# Antibody Fv variants against a CSD domain-containing protein from Nitrobacteraceae

Target: MYTGTLVKYLDKRGFGFIAIGAGTDDDRAFFVHISELQKAGVDIPRVGEEFLFDVAEREDGKTRAINLRAL

Starting Fv, with each chain numbered sequentially: VH: EVQLVESGGGLVKPGGSLRLSCAASGFTFSDYWMNWVRQAPGKGLEWVGRIDSKEFGYPTDYAAPVKGRFTISRDDSKNTLYLQMNSLKSEDTAVYYCTTSDIYFSDSSNFNYWGQGTLVTVSS VL: QSVLTQPPSVSGAPGQRVTISCTGSSSNTVALPNVYWYQQLPGTAPKLIIYGVTNRASGVPDRFSASKSGPSASLAITGLQAEDEADYYCQSYELNEEVILVFGTGTKVTVL

This is the structural model for those sequences.
Amino acid sequence: MYTGTLVKYLDKRGFGFIAIGAGTDDDRAFFVHISELQKAGVDIPRVGEEFLFDVAEREDGKTRAINLRAL
Amino acid sequence: EVQLVESGGGLVKPGGSLRLSCAASGFTFSDYWMNWVRQAPGKGLEWVGRIDSKEFGYPTDYAAPVKGRFTISRDDSKNTLYLQMNSLKSEDTAVYYCTTSDIYFSDSSNFNYWGQGTLVTVSS
Amino acid sequence: QSVLTQPPSVSGAPGQRVTISCTGSSSNTVALPNVYWYQQLPGTAPKLIIYGVTNRASGVPDRFSASKSGPSASLAITGLQAEDEADYYCQSYELNEEVILVFGTGTKVTVL
């Protein structure tokens, strides 16, 4: 379970990135699809919004943010 | 074993056209973003353009020098990536590579594969 | 906008350590760990050696390592060997309204 901030959203592509550790040398960011944002009640994503979220990992090692909750 | 094999390169005059193909095998082609990257003789790598995977609905982006002249497409049923090059210029002379990419952060796997390239020479 | 600047060349004797810097020149680059490193042996296609920020690709020796600090990344080769003589490129993304791949300017490693 992580707490992070939407730092980038590509509206025409339907995805963005939620960052933890912003402003440190060890920044980490997680891919998030618009569908996960919509499940959390966010229809129009805005940079600066904060979320509680989990990270799912595929068998090929690709990761994404899931189970978002707006804070 | 993952393989990417480019074909269709050759000699063409300025203003001409050429179509490159990249045949893929050994991985689930429809899951990957595909790119064309070129390298002029004795020079560095230059990204040409990209087509997104099936999940993202296949949008494309292009580098400024080729925008409007080059078109990237894919046929997932044939595991094949294409590059249509029109209005060719001498500065398009390069080895053209197809390669995979993605935008996910990954800690566990290698997902960037390259073909061996095909040479395009644009000369009068 | 985004340019990833690398030194044109570095050199070292066998057994030495060399480092290759990769520095962003623009403020539009997302401050995220998505830096890749490629080795290109003479006359061959590039080969991925580092993905993410620090992960070695399969079969890459542990004498290759990488790090990132803000907009700058570094590849280090310790125990330099003759087969390491190659061109090396960093690569990242520019994420604005488009998804643009950006390659570094390239560094030739020479083994003395």

Nothing was measured experimentally; all structures and effects on binding are a model's predictions.

## 1. Alanine in place of VH Tyr104

This CDR-H3 tyrosine lay against target Phe31, Lys62 and Arg64 and hydrogen-bonded to the arginine. The variant was predicted to keep its affinity, and the starting Fv remained the template. Alanine only grazed Phe31, and some other contacts lapsed, but VH Tyr32 gained a hydrogen bond to target Asp60. That may have compensated, or the ring mattered less than its contacts suggested.

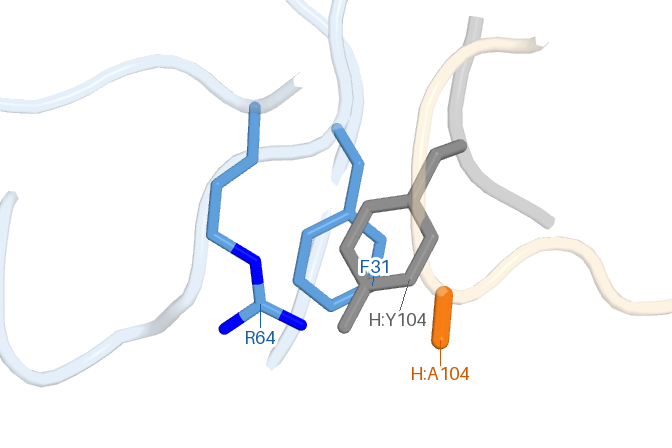
Alanine (orange) in place of VH Tyr104 (gray, from the old binder laid onto the new pose), with target Phe31 and Arg64 in blue. Here and below, any dashes link polar atoms that lie close in one sampled model; the discussion ignores those that don't recur across predictions.

## 2. Serine in place of VH Phe111

Phe111, in CDR-H3, had no lasting contact with the target. The variant was expected to bind more tightly and became the template. Serine merely brushed target Lys62, while VL Val99 met target Phe15 and VH Asp61 lost its salt bridge to target Arg13. The benefit was probably indirect, perhaps a change in how the loop sat.

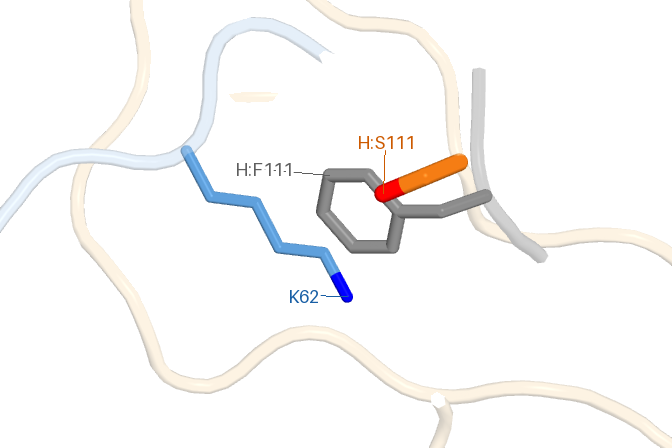
Serine in place of VH Phe111, with target Lys62.

## 3. Glutamine in place of VH Phe105, aspartate in place of VL Leu32

VH Phe105 in CDR-H3 touched target Arg28 and made a backbone hydrogen bond to Thr63; VL Leu32 in CDR-L1 rested on target Phe17. Predicted binding strength shrank, and the template stood. Glutamine reached target Arg28 and Phe30 but lacked the hydrogen bond, and aspartate made no stable contact. Polar side chains probably suited this partly aromatic surface poorly, though either mutation could have been responsible.

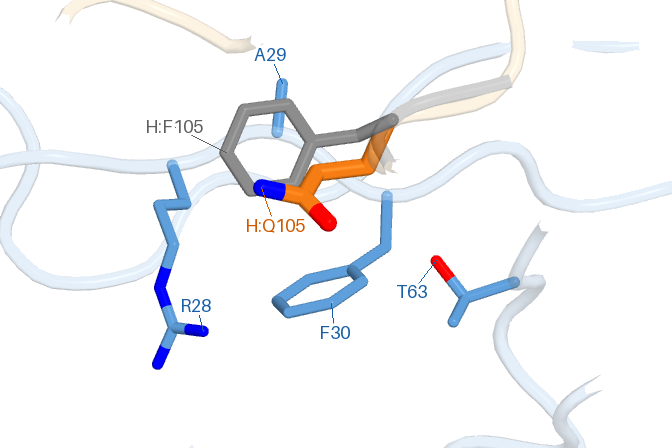
Glutamine in place of VH Phe105, with target Arg28, Ala29, Phe30 and Thr63.

## 4. Tryptophan in place of VH Glu55

This CDR-H2 glutamate formed a salt bridge with target Arg64. In the modelled complex the variant bound far less favorably than the template, and it was dropped. It could not be placed reliably on the target, so its contacts were unknown. Losing a negative charge beside a basic patch, adding bulk, or both could explain the result.

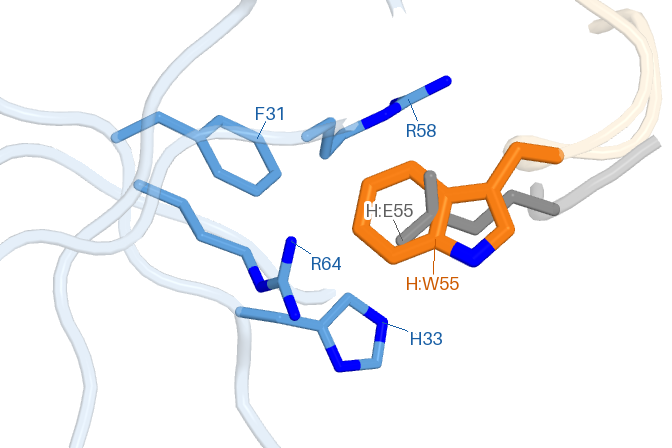
Tryptophan in place of VH Glu55, with target Phe31, His33, Arg58 and Arg64.

## 5. Threonine in place of VH Ser106, proline in place of VL Val99

VH Ser106 in CDR-H3 hydrogen-bonded to the backbone of target Gly61, and VL Val99 in CDR-L3 touched target Phe15. With these mutations, affinity was expected to stay put, and neither was kept. Threonine lay against Gly61 without the hydrogen bond, while proline covered target Leu10 as well as Phe15. Both preserved much of the original chemistry, which probably explained the tolerance.

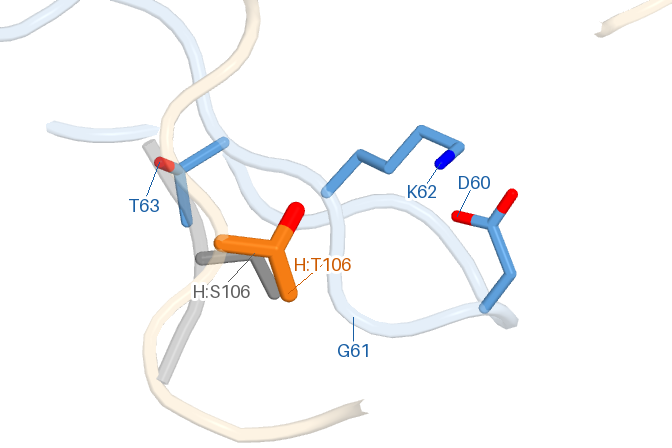
Threonine in place of VH Ser106, with target Asp60, Gly61, Lys62 and Thr63.

## 6. Asparagine in place of VH Asp52, phenylalanine in place of VL Leu32

VH Asp52 in CDR-H2 formed a salt bridge with target Arg13, and VL Leu32 contacted target Phe17. The substitutions reduced predicted affinity and were discarded. Neutral asparagine lost the bridge, and phenylalanine left Phe17 for target Val7, Ala19 and Ala29. The missing charge was a plausible cause, but the shifted hydrophobic contact could also have contributed.

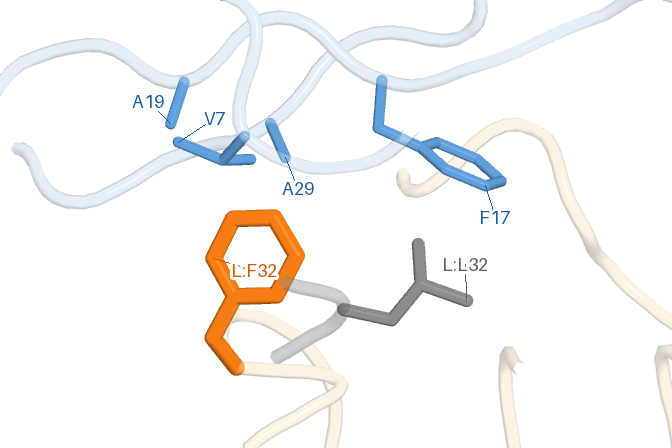
Phenylalanine in place of VL Leu32, with target Val7, Phe17, Ala19 and Ala29.

## 7. Asparagine in place of VL Val53

Val53, in CDR-L2, made no persistent target contact. The variant kept its computed affinity, leaving the template unchanged. Asparagine came just within reach of target Asp27, and VL Leu32 slipped off target Phe17. A polar group at this rim position apparently had too little contact to matter.

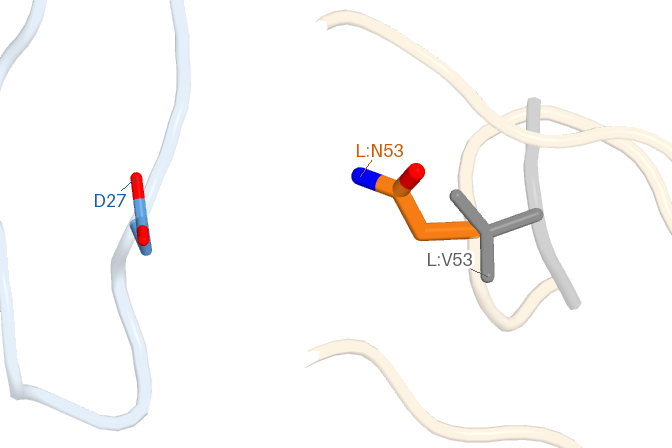
Asparagine in place of VL Val53, with target Asp27.

## 8. Tyrosine in place of VH Trp33, glutamate in place of VL Ala31

VH Trp33 in CDR-H1 sat against target Phe15, whereas VL Ala31 in CDR-L1 did not engage the target. The variant was expected to bind more weakly than the template and was set aside. Tyrosine scarcely reached Phe15, glutamate found no partner, and CDR-H3 lost contacts with target Asp60 and Lys62. The smaller ring probably covered Phe15 less well, although its effect was not isolated.

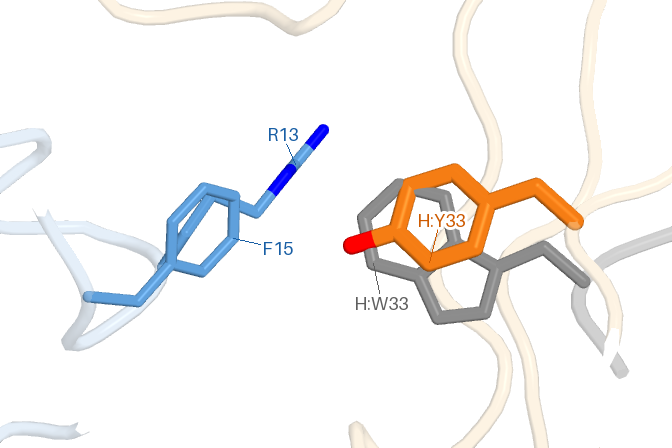
Tyrosine in place of VH Trp33, with target Arg13 and Phe15.

## 9. Phenylalanine in place of VH Asp31, arginine in place of VH Glu55

VH Asp31 in CDR-H1 lightly touched target Arg58 and Lys62, and VH Glu55 paired with target Arg64. Predicted binding strength fell sharply, so the template stayed. No trustworthy pose emerged. The mutations removed two acids and added a positive charge facing a basic patch, making repulsion a likely factor. As with tryptophan, the loss of Glu55 may have been the main cost.

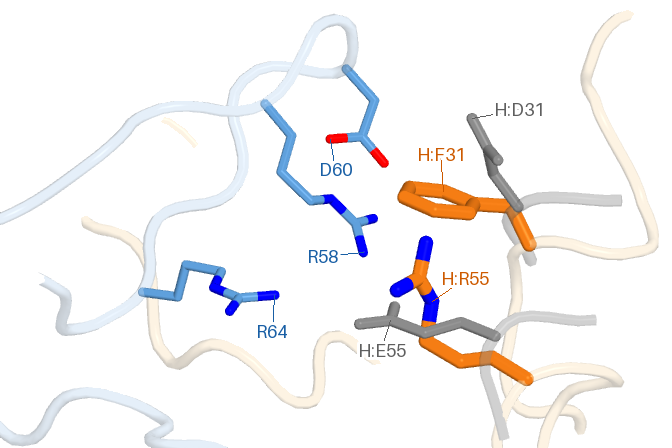
Phenylalanine in place of VH Asp31 and arginine in place of VH Glu55, with target Arg58, Asp60 and Arg64.

## 10. Proline in place of VH Asp107 and of VL Ala57

VH Asp107 in CDR-H3 grazed target Arg28, and VL Ala57 in CDR-L2 had no regular contact. The variant bound more favorably in the model and became the template. Neither proline engaged the target, and hydrogen bonds from VH Ser108 and Ser109 disappeared, so contacts did not explain the gain. Proline restricts the backbone, and either one may have steadied a useful loop shape.

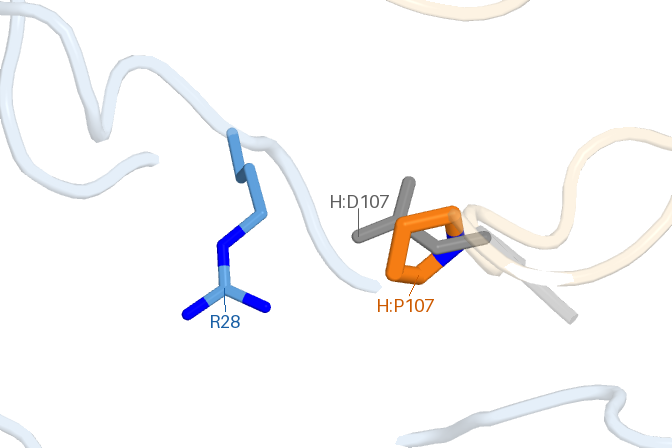
Proline in place of VH Asp107, with target Arg28.

## 11. Isoleucine in place of VH Phe105, leucine in place of VL Pro33

VH Phe105 now rested on target Phe17, and VL Pro33 in CDR-L1 lay along target Asp27, Arg28 and Ala29. Affinity was predicted to decrease with this pair, which was not kept. Isoleucine traded Phe17 for Ala29 and a backbone hydrogen bond to target Thr63, while leucine had no settled contact. VH Asp31 also lost a salt bridge to target Arg58. Losing the aromatic pairing with Phe17 was one possible cause.

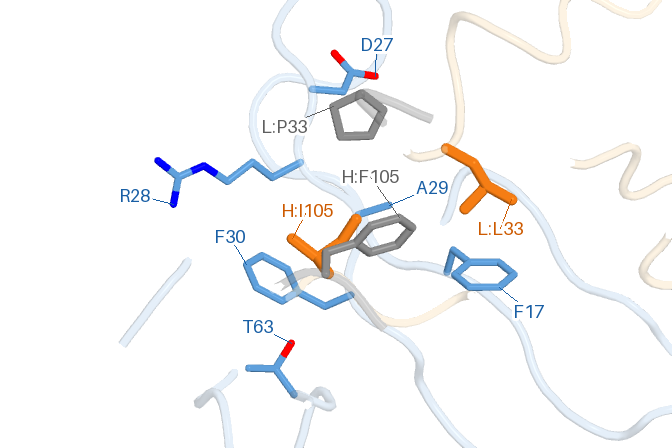
Isoleucine in place of VH Phe105 and leucine in place of VL Pro33, with target Phe17, Asp27, Arg28, Ala29, Phe30 and Thr63.

## 12. Serine in place of VH Asp102, arginine in place of VL Pro33

VH Asp102 in CDR-H3 leaned on target Lys62, and VL Pro33 touched target Asp27 through Ala29. The substitutions were about neutral for predicted affinity, and the template was retained. Serine largely withdrew from Lys62, which VH Tyr32 now contacted. Arginine gave up Ala29 but formed a salt bridge with Asp27. Gains and losses may have cancelled.

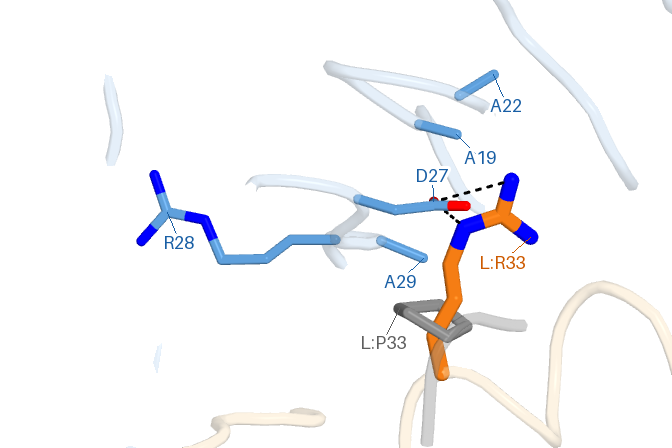
Arginine in place of VL Pro33, with target Ala19, Ala22, Asp27, Arg28 and Ala29.

## 13. Leucine in place of VL Pro33, asparagine in place of VL Val53

VL Pro33 bordered target Asp27 through Ala29, and VL Val53 now skimmed Asp27. The variant gained predicted affinity and became the template. Leucine settled onto target Val7, Phe17 and Ala29, asparagine hydrogen-bonded to the Asp27 backbone, and VL Lys68 also reached Asp27. Better hydrophobic coverage and rim contacts apparently outweighed some lost CDR-H3 contacts. Both mutations had appeared earlier without a gain, suggesting that context mattered.

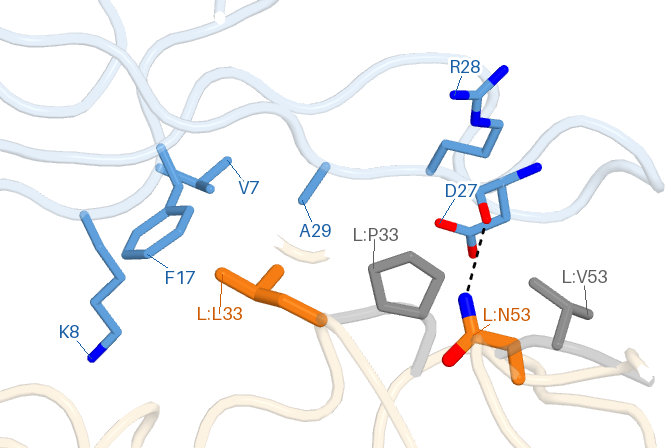
Leucine in place of VL Pro33 and asparagine in place of VL Val53, with target Val7, Lys8, Phe17, Asp27, Arg28 and Ala29.

## 14. Aspartate in place of VH Ser53, isoleucine in place of VH Phe105

VH Ser53 in CDR-H2 had no sustained contact, while VH Phe105 covered target Phe17 and Ala29. Weaker binding was expected, and the template held. Aspartate found no partner. Isoleucine left Phe17 for target Arg28, Ala29 and Phe30, with backbone hydrogen bonding to Thr63, and VH Glu55 lost a salt bridge to target Arg58. Every variant replacing Phe105 had fared worse, hinting that its ring mattered, though each carried another mutation.

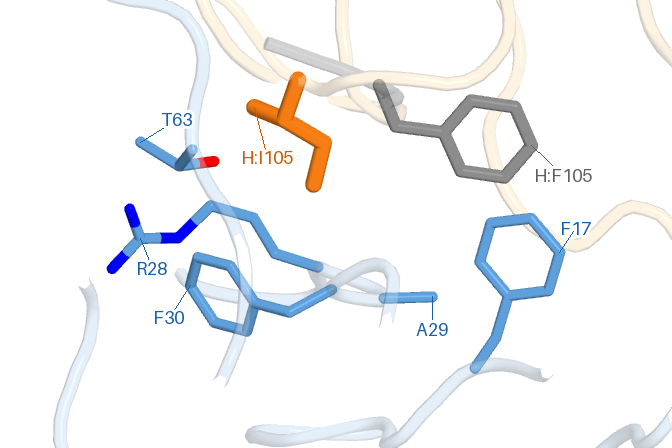
Isoleucine in place of VH Phe105, with target Phe17, Arg28, Ala29, Phe30 and Thr63.

## 15. Aspartate in place of VH Ser53, tryptophan in place of VH Phe56

VH Ser53 lacked a target partner, and its CDR-H2 neighbor Phe56 lay against target Phe15 and Phe31. Computed binding strength grew, and both mutations were kept. This time aspartate formed a salt bridge with target Lys62, while tryptophan held both aromatic contacts. VH Ser106 regained its hydrogen bond to target Gly61, and VL Glu98 met target Arg13. The added charge and broader ring could each have helped.

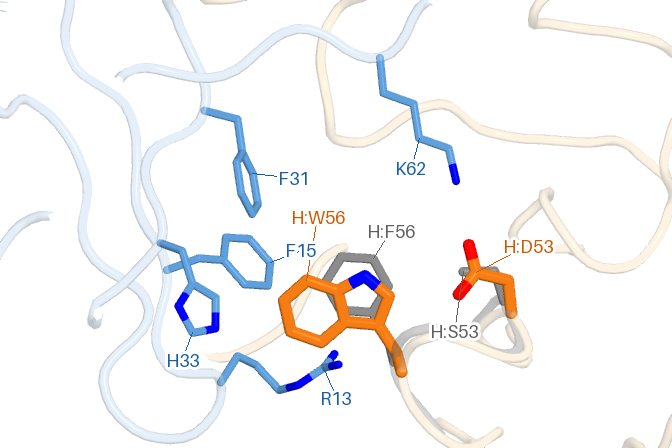
Tryptophan in place of VH Phe56 and aspartate in place of VH Ser53, with target Arg13, Phe15, Phe31, His33 and Lys62.

## The final design and what the target favored

The last variant was the best overall: VH: EVQLVESGGGLVKPGGSLRLSCAASGFTFSDYWMNWVRQAPGKGLEWVGRIDDKEWGYPTDYAAPVKGRFTISRDDSKNTLYLQMNSLKSEDTAVYYCTTSDIYFSPSSNSNYWGQGTLVTVSS VL: QSVLTQPPSVSGAPGQRVTISCTGSSSNTVALLNVYWYQQLPGTAPKLIIYGNTNRPSGVPDRFSASKSGPSASLAITGLQAEDEADYYCQSYELNEEVILVFGTGTKVTVL

It carried the mutations to VH Asp53, Trp56, Pro107 and Ser111 and VL Leu33, Asn53 and Pro57. It was predicted to bind far better than the starting Fv, with a confidently modelled interface.

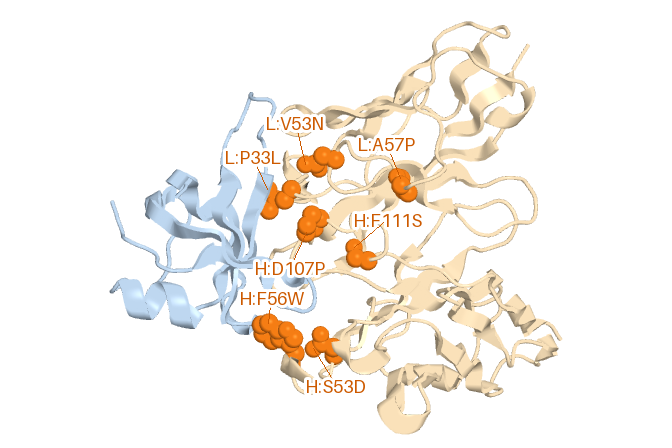
The final complex, with the target pale blue, the binder pale orange and side chains that differ from the start as orange spheres.

The predictions favored large hydrophobic side chains over the target's aromatic strands. Target Phe15 and Phe31 both met VH Trp56 and Ile103, with VH Trp33 and VL Val99 also on Phe15. Target Phe17 met VH Phe105 and VL Leu33 and Leu95. VH Tyr104 touched Phe31 but had tolerated alanine in the starting Fv.

Around that core, acids were favored opposite basic residues: VH Asp52 and VL Glu98 at target Arg13, VH Glu55 at target Arg58 and Lys62, and VH Asp53 at Lys62. Target Asp27 accepted a positive partner, VL Lys68. Changes with little direct contact, including VH Ser111 and the proline pair, also helped.

The clearest thing to avoid was replacing VH Glu55 with a bulky or positive residue. Paired mutations argued more tentatively against neutralizing VH Asp52, shrinking VH Trp33, replacing VL Leu32 with aspartate or phenylalanine, or removing the ring of VH Phe105.